# Substitutions in a minibinder against 3-dehydroquinate synthase

The target was 3-dehydroquinate synthase from Spirochaetota.

Target sequence: MEDIDHTEILFASFDTIAQLAPPGKTVILVNTDLKQRAETLLGSSLEAQTFLKWIEVPEGEACKTLTAYRDVCTALLDCSADRDTVIAAVGGGSTSDLAGFVAHTFMRGLRLIIVPTTLLAMVDASIGGKNAINLGNAKNAIGSFHFPSHMLCDVRWLQTLPSRDISSGMAEVIKHALIDSESHVRMLEELAGSGRPLTDLDEPTLTAMIRRSQEIKLRFIKSDPYDTGIRHALNYGHTFGHAIELVTGLPHGYAVAAGMGTINRFALERGIMNRRTYERVADLLHRFGLPASLEEACALVPMPAPTAEIVSLLAADKKLHSGMIRLVLLHEIGTFSIEPVPLQELAAFAGVHA

Starting binder sequence: VDFDQFNAEEHAGGRWILEFLLESLRANPNRMPFDSDEENPEPIPPRASDEDRDQRAYDRGIRQLERYLRELSAAERRQQ

Modelled complex:
Amino acid sequence: MEDIDHTEILFASFDTIAQLAPPGKTVILVNTDLKQRAETLLGSSLEAQTFLKWIEVPEGEACKTLTAYRDVCTALLDCSADRDTVIAAVGGGSTSDLAGFVAHTFMRGLRLIIVPTTLLAMVDASIGGKNAINLGNAKNAIGSFHFPSHMLCDVRWLQTLPSRDISSGMAEVIKHALIDSESHVRMLEELAGSGRPLTDLDEPTLTAMIRRSQEIKLRFIKSDPYDTGIRHALNYGHTFGHAIELVTGLPHGYAVAAGMGTINRFALERGIMNRRTYERVADLLHRFGLPASLEEACALVPMPAPTAEIVSLLAADKKLHSGMIRLVLLHEIGTFSIEPVPLQELAAFAGVHA
Amino acid sequence: VDFDQFNAEEHAGGRWILEFLLESLRANPNRMPFDSDEENPEPIPPRASDEDRDQRAYDRGIRQLERYLRELSAAERRQQ
């Protein structure tokens, strides 16, 4: 079986992609809105026959459909892609999910390169070899494990990323720091204390932050490459976060941040987390422009807090097993547990605090 | 997954991709199946060898896809 150690993460300019496969072997799957910027960053590497084909894919969840999958496979056949063809995904997590699933299933598997264009993709969504698409309204219903040969991080993609999308990516950076260590959290607190937007940081500083976050996720993946145990820790904040995302329509990281704050309140009330840690995490989230509760998330929309709908979505959660949900609970920075908790206990909590 | 909410096109597409994926994975057992929503995962013992852990993860993923195909088929029959 393929090992996560096969993936080489490169921090280099995007035009390096021309060196990662023979000329004419790479098909670029690119989000439509990014194609012009991708061509600009490639510069002279756009010379004829550098790439076999460019395939534009839709943004977001529209990218993760059977229709999009079939269209990409059809385009591959039309350009005479073969077993030596390399799929390169240029975009966020939805683009990498589609590309990874295509690479997994086309002609007994193709080599995959990931070019994340969002902070969220660089630190989380495009790492770990999980590639899922939707079946109708059932999100992430099918997928594959298919690890890329390379992940090419050009931090210049972040220069034009809206501040909302930077903050969204920072939620996962903060998640990684919270489950990692005190020193990791302190680094983020120092960055926040500078008062400067992340896009004003020099490339070495931004690279160091991103690389450290990637190393945490890779550590859990290396221990549990197929997500059968300890890798579940990466779902910290996601039990409530997923429900909040569906209800509010906020960016993923905003919902996850509110989810972390919510599950931390649960931990505080059960005596698992002390108040000082609870308040410190909320403060860190706020310093990066993120909500730390369902109420704060709903205020951003704005909308009233829909407690009954949140409870209903928890009950429909596919991670529910014999009336129990496996929660990731932060005890203190760098210390967590994964515990089965009865749904009715979570529902009672959500009914009071949502 | 609630396959009773699928329309006829979603049932046909879902059947096609589940059958295709199962056939592809069985023909190439070095590839690892994935289902992001494991409704009843059997815990893998902490002392299992790396090869044994990988085989159990593979078997779990295949069983999940097979279950989806059975549930989708049952939902489709209920709509007929």

All structures and binding effects described here, however plausible, were computed rather than measured.

## 1. Variant P33A

The binder substitution P33A gave a poorer predicted binder than the starting design, which served as the first reference. Binder Pro33 lay in a loop and only grazed target Phe145. The variant could not be placed reliably on the target. Because proline restricts the backbone, it may have mattered more for the shape of the loop than for direct contact.

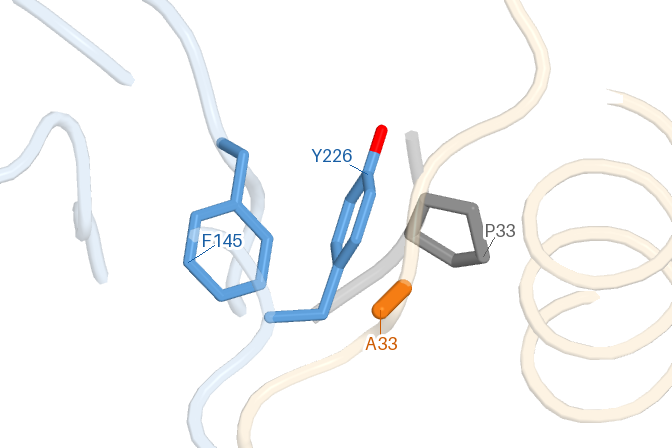
P33A near target Phe145 and Tyr226, with the old side chain in gray, the new one in orange and target residues in blue. Only one of the repeated predictions is pictured each time, with dashes for its possible hydrogen bonds; the text follows the consensus of the predictions, so the two can differ.

## 2. Variant I17L/N40D

Together, I17L and N40D underperformed the reference in silico. Ile17, in the binder's first helix, had rested against target Leu66, Phe101 and Ile142, whereas binder loop residue Asn40 had only brushed target His321. No dependable model of the variant complex emerged. The more extensive packing of Ile17 made its replacement the likelier cause, although this pair did not separate the two effects.

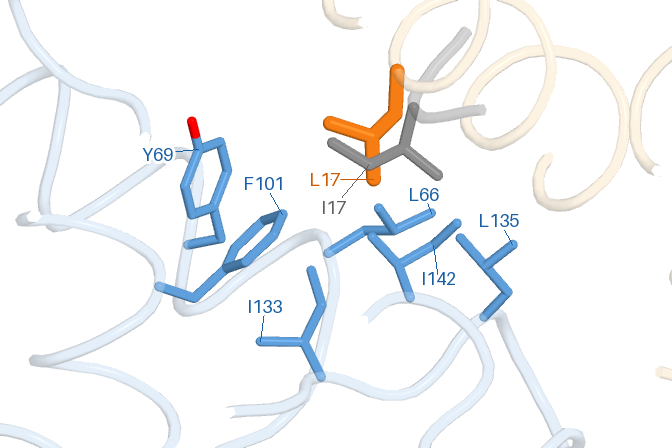
I17L among target Leu66, Tyr69, Phe101 and Ile142.

## 3. Variant F34R/D37I

Predicted affinity was lower with the loop substitutions F34R and D37I. Binder Phe34 had packed against target Lys130, Ala132 and the strand from Gly143 to Phe145, while binder Asp37 had skirted target Lys139, Asn140 and Lys318. Arginine may be poorly suited to a site beside Lys130, and isoleucine removed a negative charge near the other lysines. Either could have contributed, but the variant's binding position was uncertain.

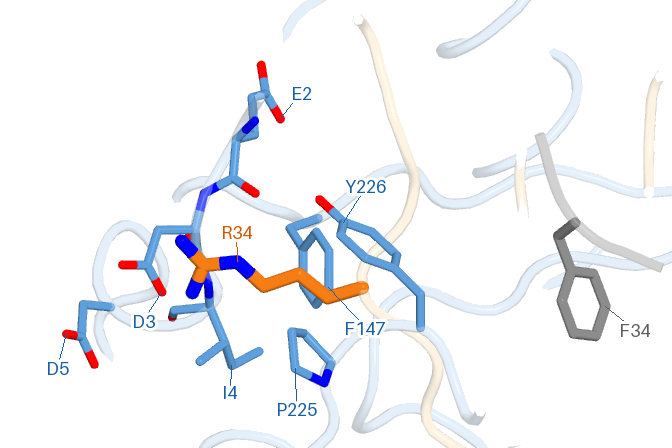
F34R, with the variant laid onto the reference pose and target residues including Glu2, Phe147 and Tyr226 drawn.

## 4. Variant I17L

On its own, I17L produced a predicted loss, so N40D was not needed to explain the earlier result. Leucine kept the size and hydrophobicity of binder Ile17, yet the complex could not be modelled with confidence. The patch formed by target Leu66, Phe101 and Ile142 may therefore be sensitive to side-chain shape, since leucine branches farther from the backbone than isoleucine.

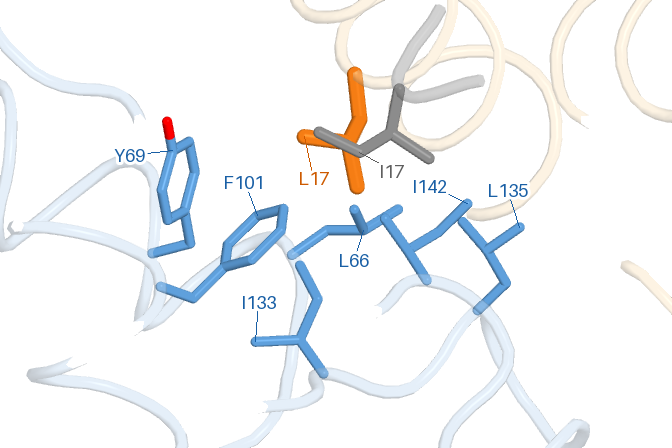
I17L with target Leu66, Phe101, Ile133, Leu135 and Ile142.

## 5. Variant G14I/D35F

Combining G14I and D35F brought a large predicted gain, and this variant became the reference. In the binder's first helix, Gly14 had scarcely reached target Leu66 and Leu135, whereas Ile14 packed against both. In the binder loop, Asp35 had lacked a stable partner, but Phe35 lay against target Ile142. Both substitutions plausibly buried more hydrophobic surface, though neither was tested alone.

Elsewhere, binder Phe20 gained packing and binder Glu23 a salt bridge, both with target Arg108, and binder Val1 moved from target Ala138 to Leu135. Binder Trp16 and Ile17 lost contact with target Tyr69 and Leu66, respectively.

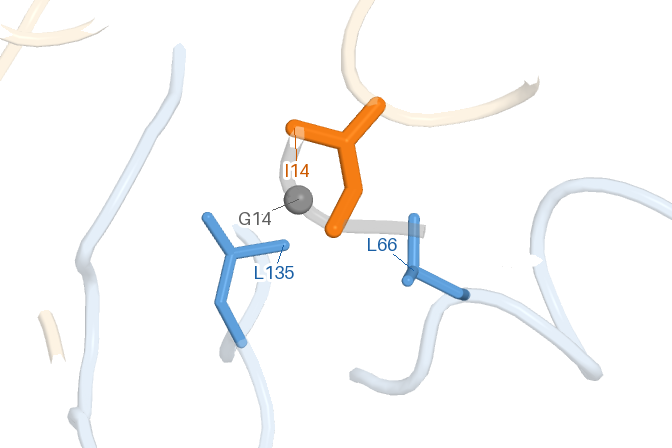
G14I beside target Leu66 and Leu135.

## 6. Variant I17V/S36H

The variant carrying I17V and S36H was far inferior by the score. The binder shifted, and its smaller Val17 met target Leu66, Tyr69 and Arg70, giving up the contacts of Ile17 with Phe101 and Ile142. Binder loop residue Ser36 had packed against target Asn140 and shared a backbone hydrogen bond with it, but His36 merely skimmed target Ala141. Binder Phe6 and Ile14 also left target Leu135. Disturbance of the helix, the loop or both could account for the result.

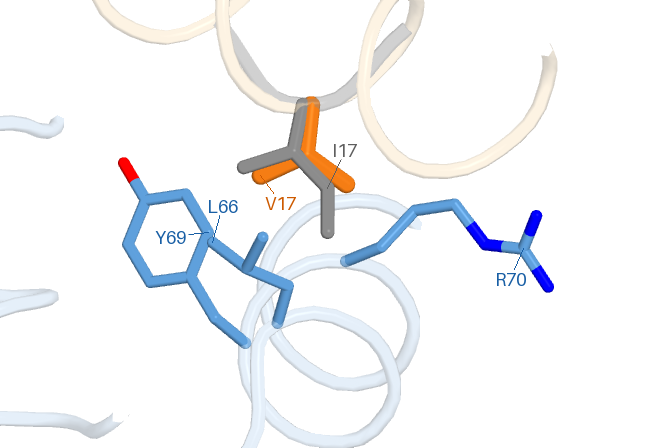
I17V near target Leu66, Tyr69 and Arg70, with the old binder laid onto the new pose.

## 7. Variant L21I/P33M

L21I with P33M made a poorer predicted binder. Leu21, in the binder's first helix, had contacted target Phe101 and Ile142; in a displaced pose, Ile21 contacted Tyr69, Phe101 and Thr105. Binder Met33 reached target Phe101, Ile142 and Gly143, engaging more than proline had. However, binder Ile14, Ile17 and Leu18 parted from target Leu135, Phe101 and Ile142, respectively, suggesting that the new contacts came at the expense of existing helix packing.

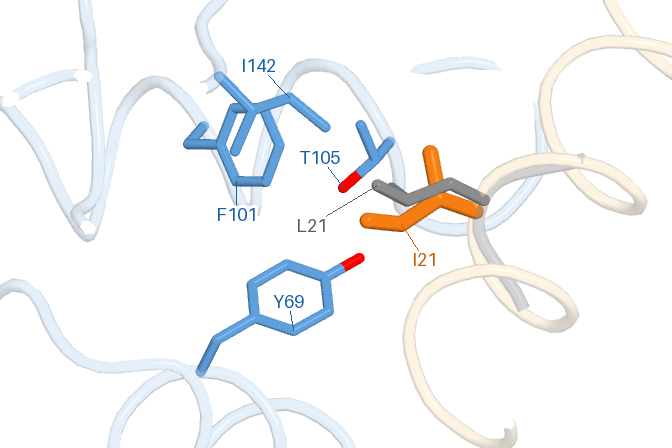
L21I near target Tyr69, Phe101, Thr105 and Ile142, with the old binder laid onto the new pose.

## 8. Variant I14W/N30A

I14W and N30A left predicted affinity essentially unchanged and were not retained. Binder Trp14 kept target Leu66 and Leu135 as partners and added Ile133 and Ile142. In the binder loop, Ala30 remained marginally in touch with target Tyr226 but no longer with Met1. A salt bridge formed between binder Glu9 and target Arg70, while that between binder Glu23 and target Arg108 disappeared. Position 14 appeared to have room for a larger hydrophobic group, with no net benefit in this pairing.

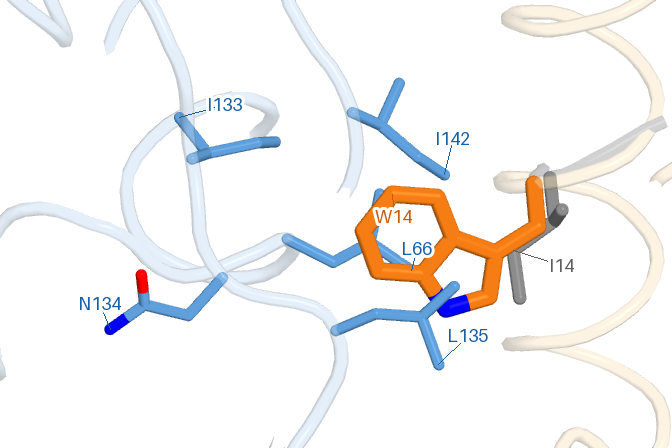
I14W with target Leu66, Ile133, Leu135 and Ile142.

## 9. Variant D37E

D37E performed on a par with the reference in silico and was not carried forward. Binder loop residue Asp37 had leaned on target Lys319, whereas the longer Glu37 made only glancing contact with target Asn235. Binder Glu9 again paired with target Arg70. With the negative charge conserved, the particular contact with Lys319 seemed dispensable.

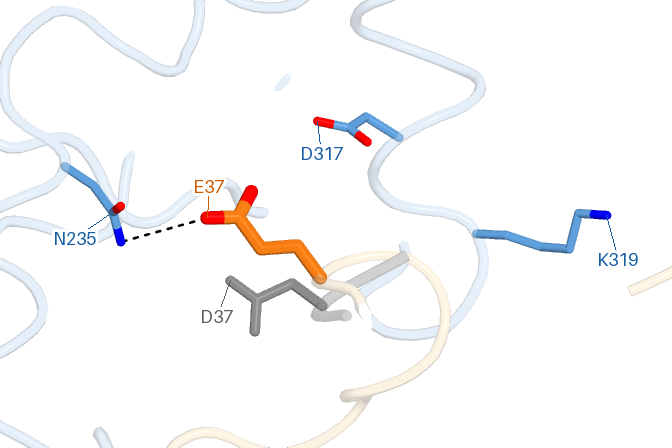
D37E near target Asn235, Asp317 and Lys319.

## 10. Variant R31S

A predicted loss followed R31S. Binder loop residue Arg31 had packed against target His104 and hydrogen-bonded to the backbones of His104 and Arg108. Ser31 kept only a faint contact with His104, probably because it was too short to reach those backbone groups. New contacts of binder Glu9 with target Arg70 and binder Trp16 with target Thr105 did not compensate.

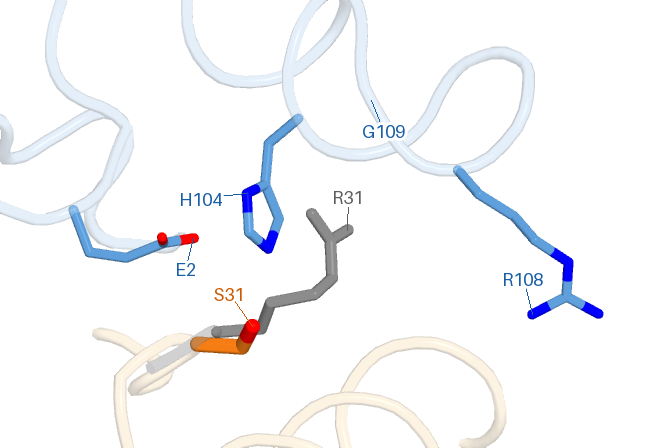
R31S with target Glu2, His104, Arg108 and Gly109.

## 11. Variant G13L

G13L outperformed the reference in silico and replaced it. Gly13, in the binder's first helix, had made no persistent contact, whereas Leu13 packed against Leu66, Tyr69 and Arg70 on a target helix. Only a contact between binder Phe6 and target Gly136 was lost. Leucine probably filled space that glycine had left empty, and its greater preference for helical structure may also have helped.

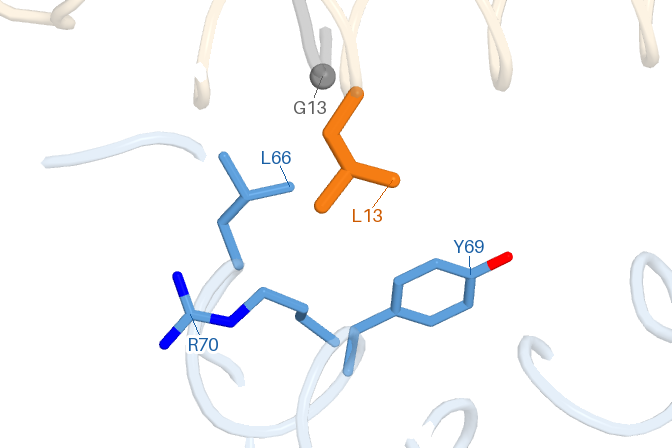
G13L beside target Leu66, Tyr69 and Arg70.

## 12. Variant R31Y/F34D

With R31Y and F34D, predicted affinity was lower. Binder Tyr31 still lay against target His104 but lacked the hydrogen bond to its backbone. Binder Asp34 kept neither the packing of Phe34 nor its backbone hydrogen bond with target Gly143, perhaps because a carboxylate is costly to bury. The binder also moved, breaking the backbone bond from its Met32 to target Phe145 and separating its Leu18 and Leu21 from target Ile142. The share due to each substitution was unresolved.

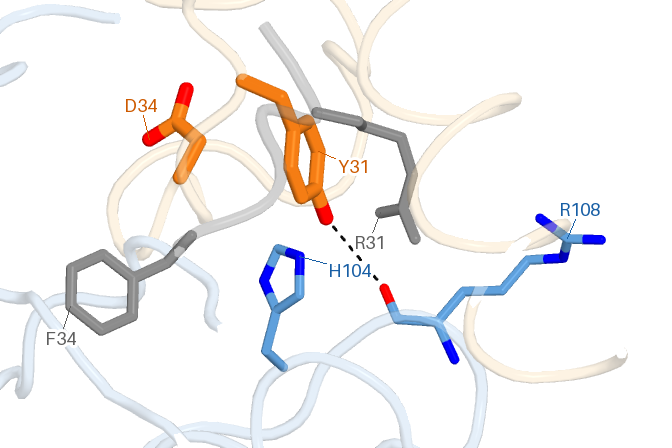
F34D and R31Y with target His104 and Arg108, the old binder being laid onto the new pose.

## 13. Variant R47F/R56F

R47F together with R56F yielded a better predicted binder, which became the reference. Neither binder arginine, at loop position 47 or at position 56 in the second helix, had engaged the target consistently. Both phenylalanines settled against target loop residue Thr228, plausibly shielding its methyl group and enlarging the interface. Binder Asn30 also gained packing with target Met1, and binder Arg53 a hydrogen bond to the backbone of target Ser223. The benefit could be assigned only to the pair.

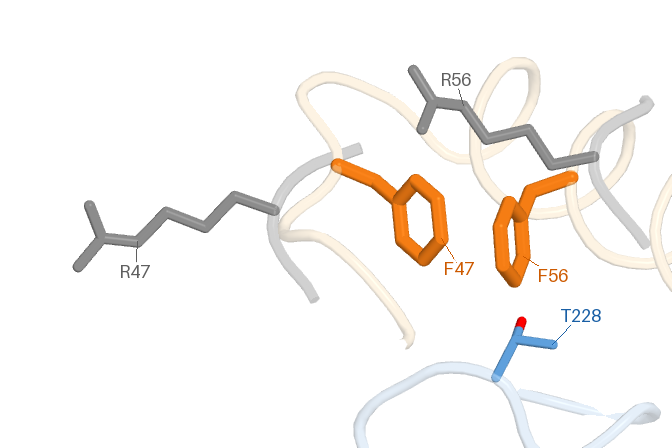
R47F and R56F with target Thr228.

## 14. Variant R31W

R31W was inferior to the reference by the score. Binder Trp31 spread over target His104, Arg108 and Gly109, but the hydrogen bond from Arg31 to the His104 backbone was absent. As both a small polar residue and a large aromatic one fared poorly here, the site appeared to favor arginine's combination of reach and hydrogen-bond donors over bulk alone.

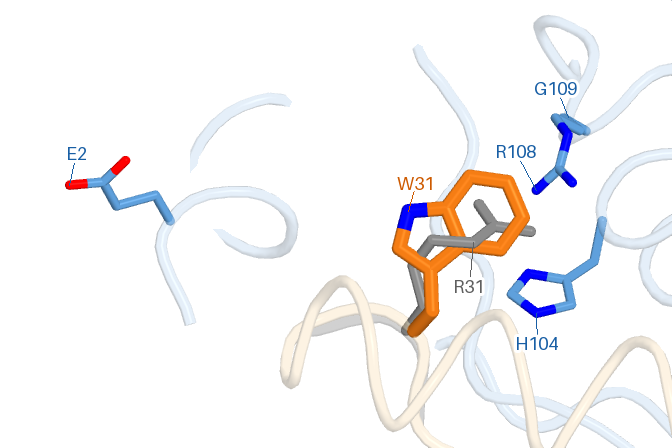
R31W near target Glu2, His104, Arg108 and Gly109.

## 15. Variant F34T

F34T gave neither a clear predicted gain nor a loss, and the reference kept Phe34. Binder Thr34 preserved the backbone hydrogen bond with target Gly143 and the packing against Lys130 and Gly143 to Phe145, though not Ala132. It added hydrogen bonds to the backbones of target Asn131 and Ser144, which may have offset removal of the ring. Elsewhere, binder Asn30 gained a hydrogen bond to target Tyr226, and binder Ser36 lost one to the backbone of target Lys139.

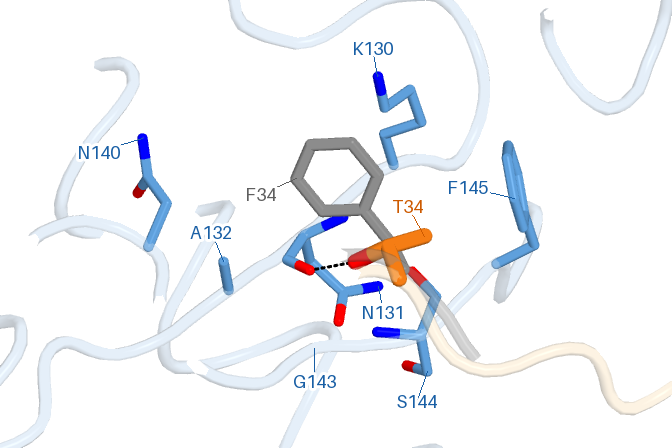
F34T among target Lys130, Asn131, Gly143, Ser144 and Phe145.

## 16. Variant R31L/Y68M

The combination of R31L and Y68M underperformed in silico. Binder Leu31 stayed against target His104, but its side chain could not donate a hydrogen bond. Tyr68, in the binder's second helix, had bonded to the backbone of target Ala141 and packed against Ala141 and Ile142; Met68 only grazed Leu135 and Ala141. Each substitution thus removed a bond to the target backbone, and either may have contributed.

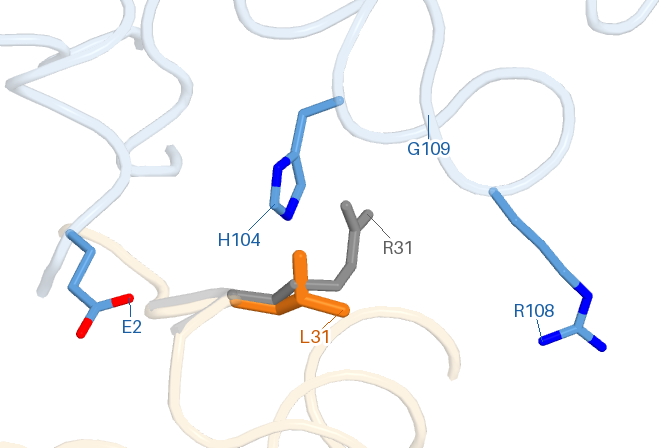
R31L beside target Glu2, His104, Arg108 and Gly109.

## 17. Variant R31Y/M32V

Pairing R31Y with M32V resulted in a predicted loss. Binder Tyr31 again contacted target His104 without a hydrogen bond. In the same loop, Val32 remained against target Tyr226 but lost the packing and backbone hydrogen bond that Met32 had made with target Phe145. Valine's branching may have altered the local backbone, although the absence of Arg31 could have sufficed. An added contact between binder Phe20 and target His104 did not make up the difference.

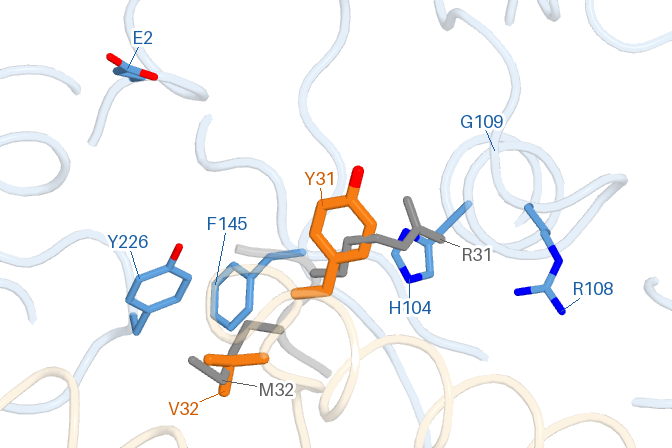
M32V and R31Y with target His104, Arg108, Phe145 and Tyr226.

## Final design and interface preferences

The best design was variant 13, carrying G13L, G14I, D35F, R47F and R56F. It was a far better predicted binder than the starting design, and its interface was modelled with confidence.

Final binder sequence: VDFDQFNAEEHALIRWILEFLLESLRANPNRMPFFSDEENPEPIPPFASDEDRDQFAYDRGIRQLERYLRELSAAERRQQ

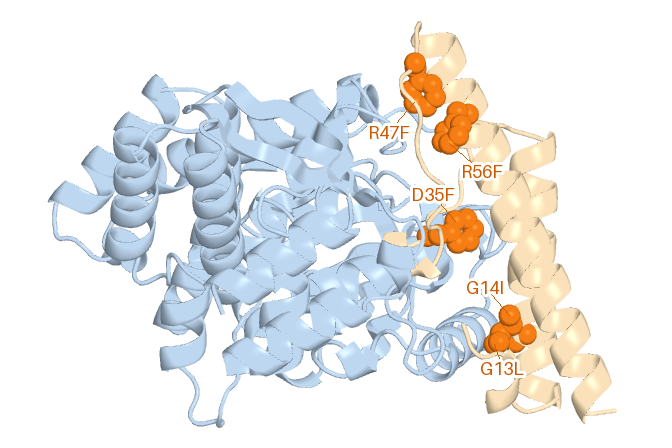
The final complex, with the target in pale blue, the binder in pale orange and side chains that differ from the start as orange spheres.

The predictions favored a continuous hydrophobic face on the binder's first helix: Leu13 and Ile14 around target Leu66, and Ile17, Leu18 and Leu21 across target Tyr69, Phe101 and Ile142. They also favored variants with aromatic residues at previously unengaged binder positions, namely Phe35 against target Ile142, and Phe47 with Phe56 against target Thr228.

Elsewhere, the preferred contacts combined packing with hydrogen bonds to the target backbone. Binder Arg31, Met32, Ser36 and Tyr68 engaged target His104, Phe145, Asn140 and Ala141, respectively, although only Arg31 was replaced in isolation. Binder position 34 accepted either phenylalanine or a hydrogen-bonding threonine.

The predictions argued against replacing binder Arg31 or Pro33, or reshaping Ile17 even conservatively. On the evidence of paired substitutions, they also disfavored a charge at position 34 and new contacts that displaced the first helix from its hydrophobic patch.